# Minibinder mutations against an actinomycete DUF4288 protein

The target is a DUF4288 domain-containing protein from Actinomycetes. Its binding site combines a helical face, neighbouring strand residues and a few loop positions.

Target sequence: MKNRDWFSAMLRMVVLVEGVGASRRVRSLVLFRAADWAEARERALQLGLGAERSYPGGTGEQVRWRLEAVETIDLLGAEIVDGREVYAEPVDLDFGEAVAFDAEFRPEESEPGQSGV

Starting minibinder, 88 residues: KLLKLKGGAFEGSDRELVYPIIKQEELPENRILAIIYVVFYDKESGKYKVYKEVILLSKDEKRMEIKTYSLGEADTKDEAIAILKSYA

Computed backbone of the complex, before any changes:
Amino acid sequence: MKNRDWFSAMLRMVVLVEGVGASRRVRSLVLFRAADWAEARERALQLGLGAERSYPGGTGEQVRWRLEAVETIDLLGAEIVDGREVYAEPVDLDFGEAVAFDAEFRPEESEPGQSGV
Amino acid sequence: KLLKLKGGAFEGSDRELVYPIIKQEELPENRILAIIYVVFYDKESGKYKVYKEVILLSKDEKRMEIKTYSLGEADTKDEAIAILKSYA
């Protein structure tokens, strides 16, 4: 029928703990194929809802994962090859001070958390 | 371009899509704004939850953004649909 492209979807899951309420959020990136944007949205929702689960925690309290939202869906094209960027987002982090155009970074010495590259 | 969206029950979930209403318009810059008004039945809470989803397709048509807004909830489907219709 139609050609199917690869898409990625950013799923926002919320972890709910009995007696506590919302514990944390988890953003999950999933890859899938779809023929068009309408199918892509439906499949992203299906994947997110299908990932919902409940289980007893370490002390017996119920833990639930619920899909809070599908945040974004990206069209990736016909193939995914080694090194292909499958997701990117602007990160509005406070640099504190201006960073020069020719600033030098040492990514091999840093902890993950700042977008340098 | 018009997005053809549909609703329905999602297998493997304790939430069920009950009444989708879809509005679409094309923005001047070849972007598509779609607004989806939906009712989800949440089996866990026993509530019918009403949402508005605002969908924007980027200018290069490579990213869809979805913003979801809670419009309320109700104990019955008919009440939830009434909430939905008051916004649609």

All structures, and all verdicts on whether binding rises, falls or holds steady, are computed rather than measured. Each mutant is made from and compared with the reference, the best design so far, which is initially the starting sequence. Mutations are always in the binder.

1. Glutamate 11 to aspartate comes with glutamate 61 to lysine. Both sit in loops, where Glu11 has no steady partner and Glu61 grazes target Trp37 and Leu75. The mutant outperforms the start in silico and becomes the reference. Neither new residue adds a contact, and binder Asp14 loses its salt bridge to target Arg66, so the contacts leave the gain unexplained.

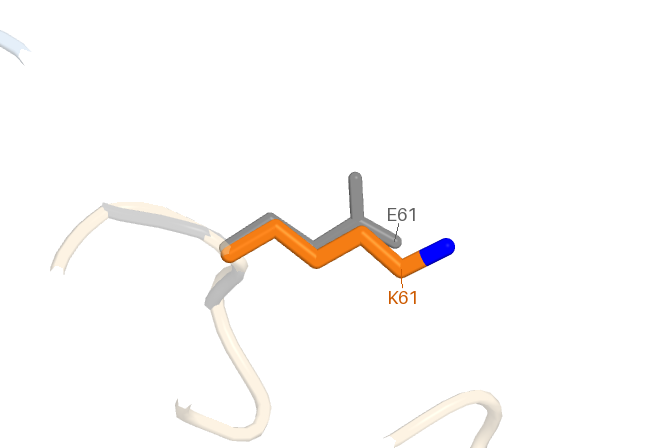
Glutamate 61 to lysine, with old side chain gray and new orange; target residues, blue in close-ups, are too distant to appear here. Each close-up shows one of several predicted models, with close polar atoms joined by dashes; the text follows the consensus of the predictions, so the two can differ.

2. Arginine 15 to lysine and aspartate 42 to alanine alter strands 1 and 2. Arg15 forms a salt bridge with target Glu52, rests on Leu49 and hydrogen-bonds to the Leu67 backbone, while Asp42 pairs with target Arg66. This mutant is expected to be a weaker binder. Lys15 keeps only the salt bridge and Ala42 has no steady contact, so either loss could be responsible.

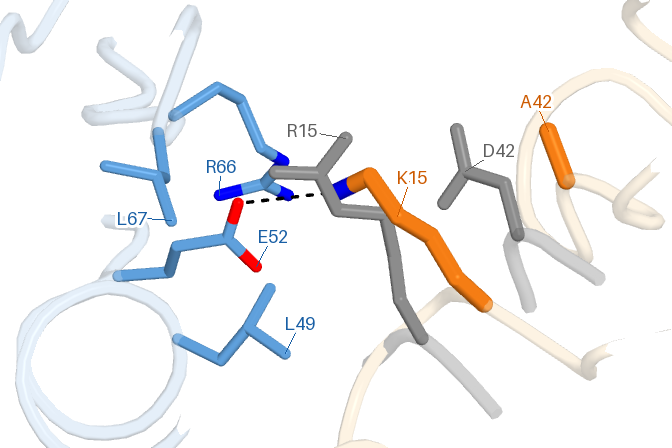
Arginine 15 to lysine and aspartate 42 to alanine, with target Leu49, Glu52, Arg66 and Leu67.

3. The mutations are arginine 15 to phenylalanine, glutamate 44 to tryptophan and arginine 63 to phenylalanine. The old residues form salt bridges with target Glu52, Arg64 and Arg66, and Asp74, respectively. In silico the mutant underperforms by a wide margin. It cannot be placed reliably on the target, perhaps because aromatic rings cannot replace those charge pairs.

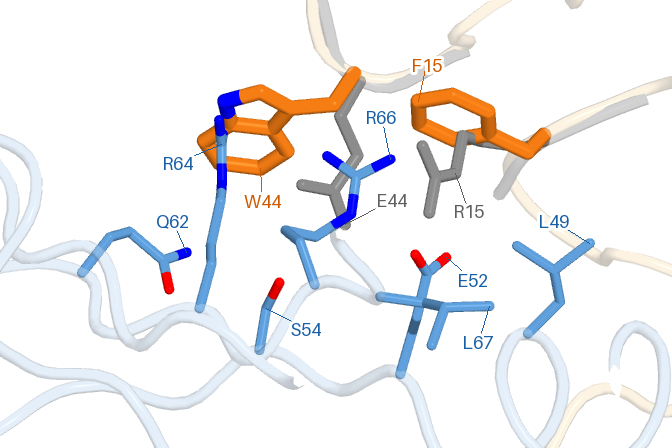
Arginine 15 to phenylalanine and glutamate 44 to tryptophan, overlaid on the reference pose near target Glu52, Arg64 and Arg66.

4. Aspartate 11 to asparagine accompanies isoleucine 66 to leucine. Asp11 lacks a steady partner; Ile66, in strand 4, lies against target Val70 and pairs backbones with Glu71. Predicted binding is about unchanged, and the reference stays. Leu66 keeps both contacts and also reaches target Arg41, Thr72 and Ile73, while Asn11 grazes target Leu49. Other binder residues stop packing against Leu49, which may offset the gains.

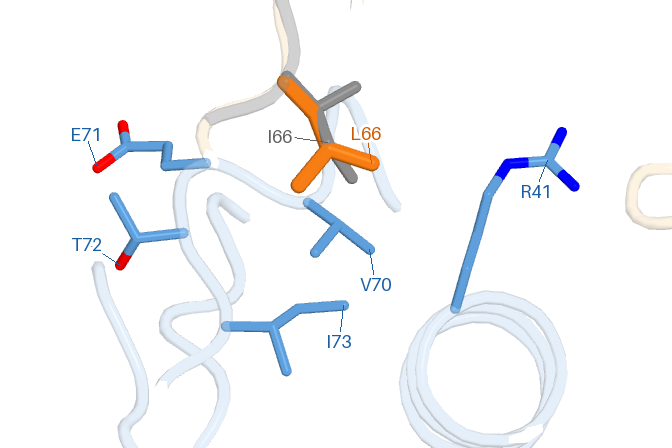
Isoleucine 66 to leucine, with target Arg41 and Val70 through Ile73.

5. Serine 13 to valine is paired with arginine 63 to leucine. Ser13 touches target Leu49 from a loop; Arg63, in strand 4, pairs with target Asp74 and hydrogen-bonds to the Ala88 backbone. A much weaker binder is expected. No dependable complex emerges. Leucine can make neither of the arginine's polar contacts, a plausible cause, though the valine may contribute.

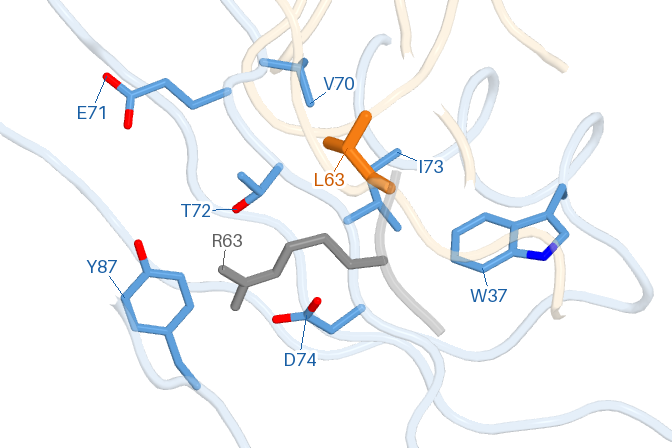
Arginine 63 to leucine, overlaid on the reference pose near target Thr72, Asp74 and Tyr87.

6. Glycine 12 to serine, serine 58 to leucine and lysine 59 to glutamate replace residues without steady target contacts. The mutant is expected to be a stronger binder, and all three mutations enter the reference. Ser12 now packs against target Leu49 in place of binder Phe10 and Ser13, Glu59 brushes target Trp37, and Leu58 has no partner. Binder Lys6 and Asp11 gain backbone hydrogen bonds to target Arg41 and Gln46, respectively. The loop may fit the helix better, but no single mutation can be credited.

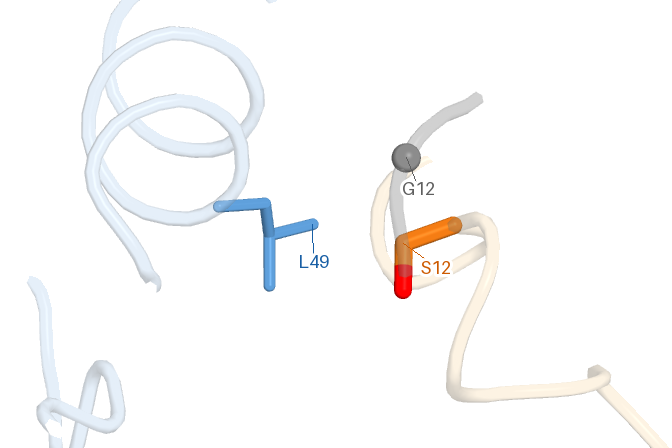
Glycine 12 to serine beside target Leu49, with the old binder overlaid on the new pose.

7. Lysine 4 to asparagine comes with lysine 62 to glycine. Lys4 grazes target Ala38 and Glu42; Lys62 both packs and pairs backbones with target Leu75. The mutant roughly ties in silico and is not adopted. Asn4 still brushes target Ala38, and Gly62 keeps the backbone bond, suggesting that the lysine side chain there is dispensable.

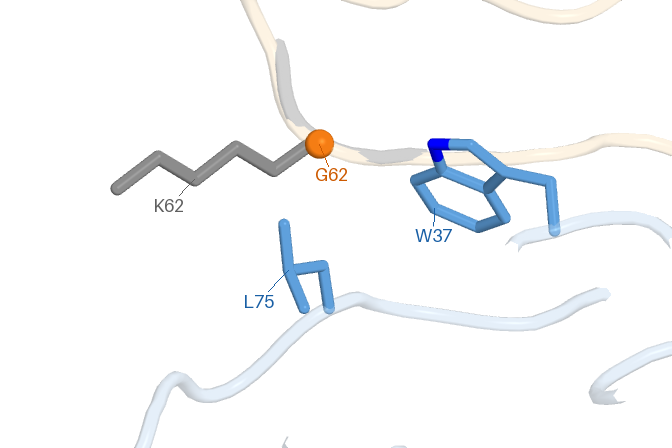
Lysine 62 to glycine, with target Trp37 and Leu75.

8. Glutamate 53 to glutamine is combined with lysine 62 to histidine. Glu53, in strand 3, forms a salt bridge with target Arg41, and Lys62 lies against target Leu75. The mutant underperforms in silico. Gln53 offers only a neutral hydrogen bond, and His62 retains just the backbone pairing. Since glycine is tolerated at 62, the lost charge at 53 is the likelier cause.

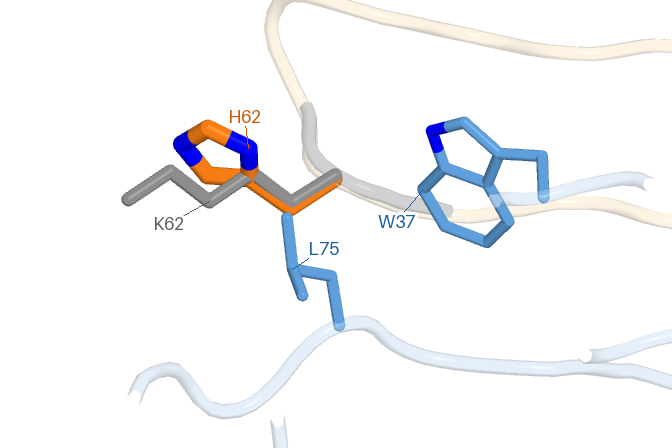
Lysine 62 to histidine, with target Trp37 and Leu75.

9. This mutant carries phenylalanine 10 to isoleucine, glutamate 53 to serine and glutamate 65 to arginine. Phe10 skims target Arg41, Leu45 and Leu49, Glu53 pairs with target Arg41, and Glu65 grazes target Glu71 and Thr72. It is expected to be a far weaker binder. Arg65 engages target Thr72, Asp74 and Ala88, but apparently cannot compensate for Ser53 losing the salt bridge and Ile10 brushing only target Leu49.

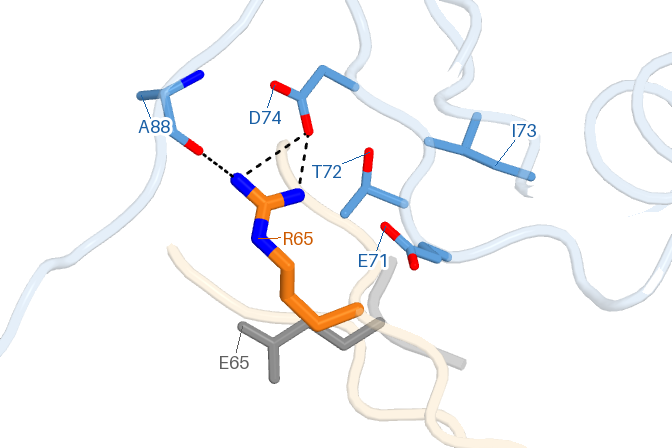
Glutamate 65 to arginine, with target Thr72, Asp74 and Ala88.

10. Alanine 9 to phenylalanine joins isoleucine 55 to glutamine. Ala9 sits against target Glu42 with a backbone hydrogen bond to Gln46, and Ile55 rests on target Arg41. The pair underperforms heavily in silico. Phe9 reaches target Leu45 and Leu49 instead, the loop's backbone bonds to the helix disappear, and Gln55 hardly meets Arg41. The ring may displace the loop, or the loss of nonpolar packing at 55 may be costly.

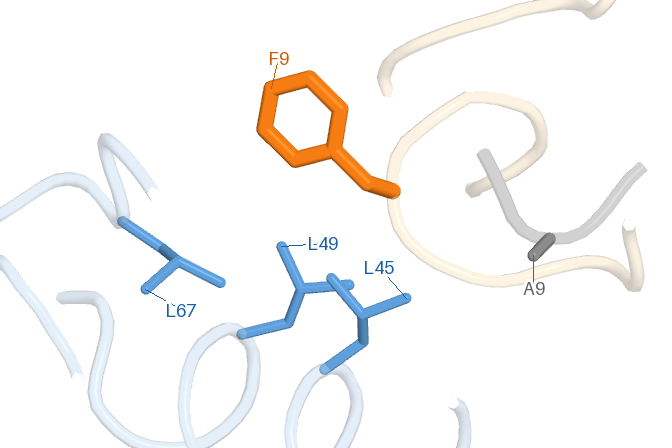
Alanine 9 to phenylalanine near target Leu45, Leu49 and Leu67, with the old binder overlaid on the new pose.

11. Strand 4 receives lysine 62 to methionine, arginine 63 to leucine and methionine 64 to tyrosine. Lys62 contacts target Leu75, Arg63 holds target Asp74 and Ala88, and Met64 packs against target Trp37 and Ile73 while pairing backbones with the latter. The expectation is a much weaker binder. Its placement is uncertain; losing the arginine, crowding by tyrosine, or both could disrupt the strand pairing.

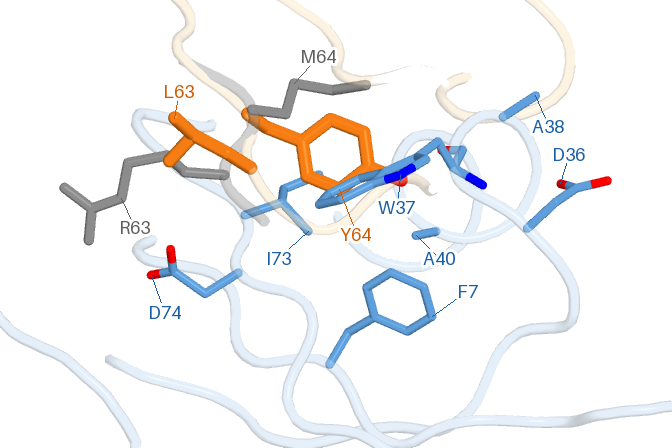
Arginine 63 to leucine and methionine 64 to tyrosine, overlaid on the reference pose near target Trp37, Ile73 and Asp74.

12. Glutamate 44 to serine and glutamate 53 to leucine replace the salt-bridge partners of target Arg64 and Arg41, respectively. The mutant greatly underperforms in silico, with no trustworthy bound arrangement. Neither replacement is charged, and the result fits the earlier signs that position 53 needs an acid, although position 44 may share the cost.

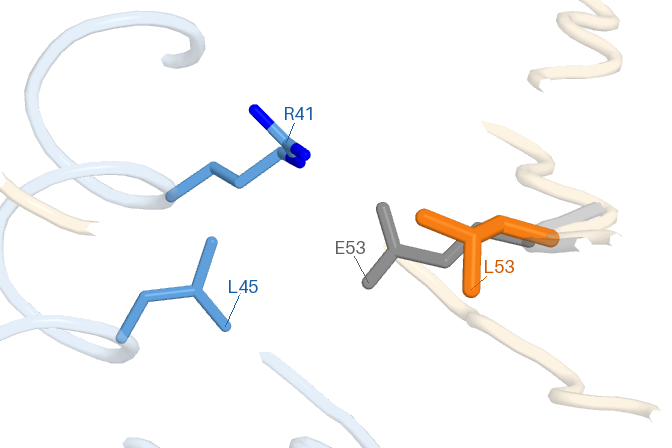
Glutamate 53 to leucine, overlaid on the reference pose near target Arg41 and Leu45.

13. Leucine 3 to glutamate accompanies arginine 15 to tyrosine. Leu3 grazes target Trp37, while Arg15 rests on target Leu49 and pairs with Glu52. A weaker binder is expected. Glu3 has no steady contact; Tyr15 keeps the packing but exchanges the salt bridge for a hydrogen bond, probably a poorer match for the charged Glu52.

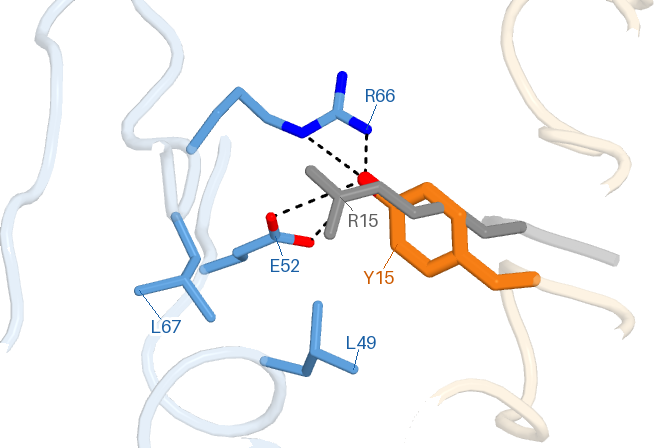
Arginine 15 to tyrosine, with target Leu49, Glu52, Arg66 and Leu67.

14. Glutamate 44 to aspartate, arginine 63 to asparagine and glutamate 65 to aspartate each shorten a side chain. Glu44 pairs with target Arg64, Arg63 holds target Asp74 and Ala88, and Glu65 skims target Glu71 and Thr72. In silico the mutant underperforms severely and yields no reliable complex. Reduced reach may matter, as may the missing positive charge at 63.

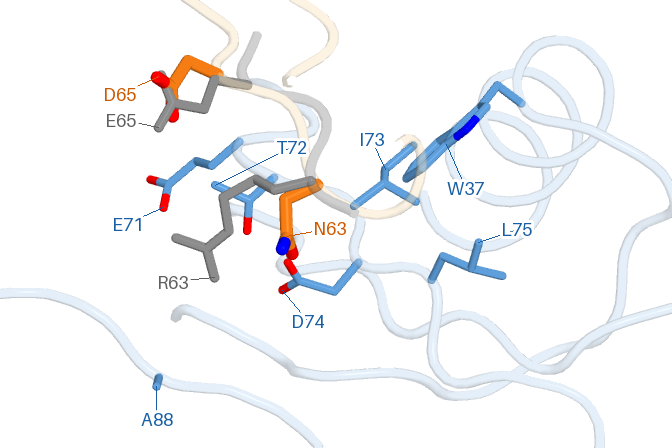
Arginine 63 to asparagine and glutamate 65 to aspartate, overlaid on the reference pose near target Thr72, Asp74 and Ala88.

15. Leucine 5 to tyrosine and glutamate 44 to alanine alter loops. Leu5 lightly touches target Arg41, and Glu44 pairs with target Arg64. The mutant is expected to be a weaker binder. Tyr5 still only grazes Arg41, and Ala44 scarcely reaches target Arg64 and Arg66. The likely cost is a salt bridge removed with little to replace it.

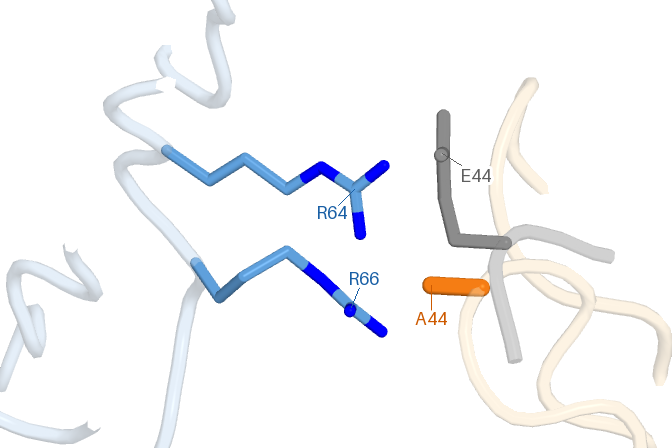
Glutamate 44 to alanine, with target Arg64 and Arg66.

16. The mutations are leucine 3 to phenylalanine, phenylalanine 10 to alanine and glutamate 65 to glutamine. The old contacts are all light: Leu3 with target Trp37, Phe10 with the target helix, and Glu65 with target Glu71 and Thr72. The mutant underperforms by a large margin in silico. Phe3 packs against target Ala38, Ala10 merely brushes target Gln46, and Gln65 keeps the old contacts. Phe10 may help shape its loop, though its sparse contacts do not explain so large a drop.

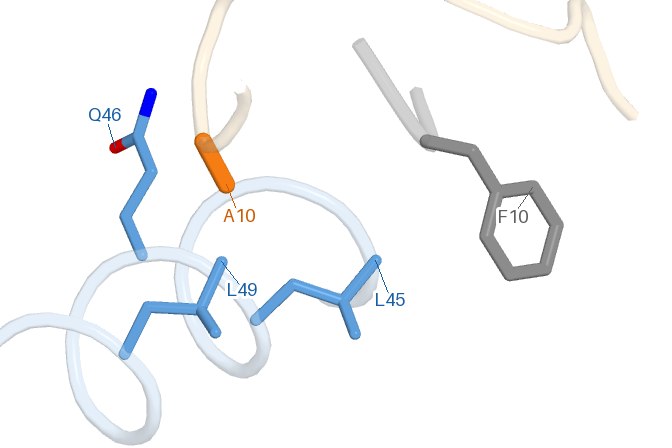
Phenylalanine 10 to alanine near target Leu45, Gln46 and Leu49, with the old binder overlaid on the new pose.

17. Serine 12 to lysine comes with glutamate 44 to leucine. Ser12 lies against target Leu49, and Glu44 pairs with target Arg64. Binding is expected to be comparable, and the reference stays. Leu44 packs along target Arg64 and Arg66, possibly replacing the salt bridge as alanine cannot. Lys12 has no steady contact, but binder Phe10 and Ser13 return to Leu49. The backbone bonds from binder Lys6 and Asp11 also vanish, so they seem replaceable.

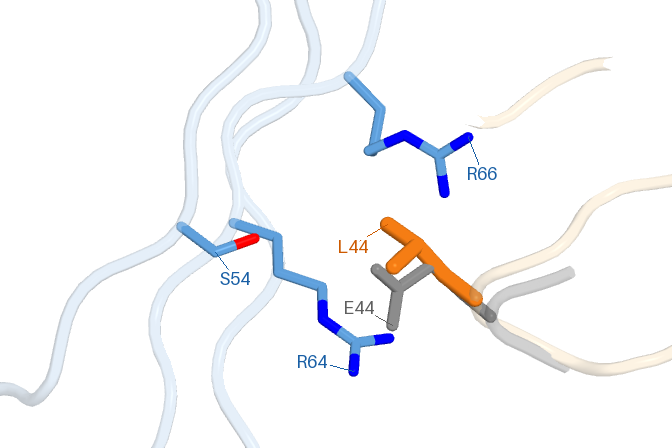
Glutamate 44 to leucine, with target Ser54, Arg64 and Arg66.

18. Alanine 9 to serine is paired with arginine 63 to tyrosine. Ala9 contacts target Glu42 and Gln46, and Arg63 holds target Asp74 and Ala88. This is expected to be a far weaker binder. Its position on the target is unresolved, as with every other replacement of Arg63, which points to that mutation without excluding the serine.

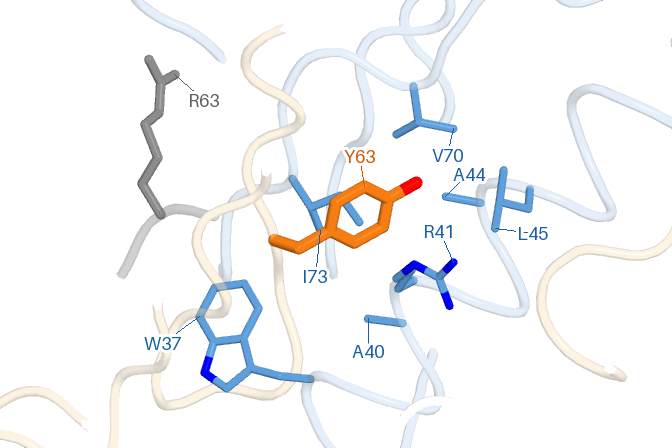
Arginine 63 to tyrosine, overlaid on the reference pose near target Trp37, Arg41, Val70 and Ile73.

The best design is mutant 6, which far outperforms the start in silico. It carries glutamate 11 to aspartate, glycine 12 to serine, serine 58 to leucine, lysine 59 to glutamate and glutamate 61 to lysine.

Final sequence: KLLKLKGGAFDSSDRELVYPIIKQEELPENRILAIIYVVFYDKESGKYKVYKEVILLLEDKKRMEIKTYSLGEADTKDEAIAILKSYA

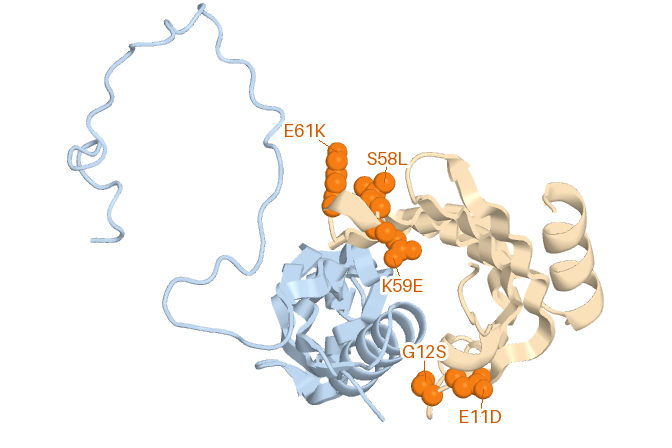
The final complex, with target pale blue, binder pale orange and side chains that differ from the start as orange spheres.

Because every mutant combines mutations, preferences at single positions are inferences. The predictions favor a binder strand whose residues 62, 64 and 66 pair backbones with target Leu75, Ile73 and Glu71. Nonpolar binder side chains support it: Leu57 and Met64 on target Trp37, Ile55 on target Arg41, and isoleucine or leucine at 66 on target Val70.

Around that strand, they favor complementary charges, with binder Arg63 facing target Asp74, binder Glu53 facing target Arg41, binder Arg15 facing target Glu52, and binder Asp42 facing target Arg66. Position 44 accepts glutamate or leucine, and the loop beside the helix does best with a small Ala9 and an aromatic Phe10. The predicted gains come from peripheral positions that previously made little contact. The changes to avoid are replacing Arg63 or Arg15, neutralizing Glu53, shrinking Phe10, and giving up these features in exchange for new contacts elsewhere.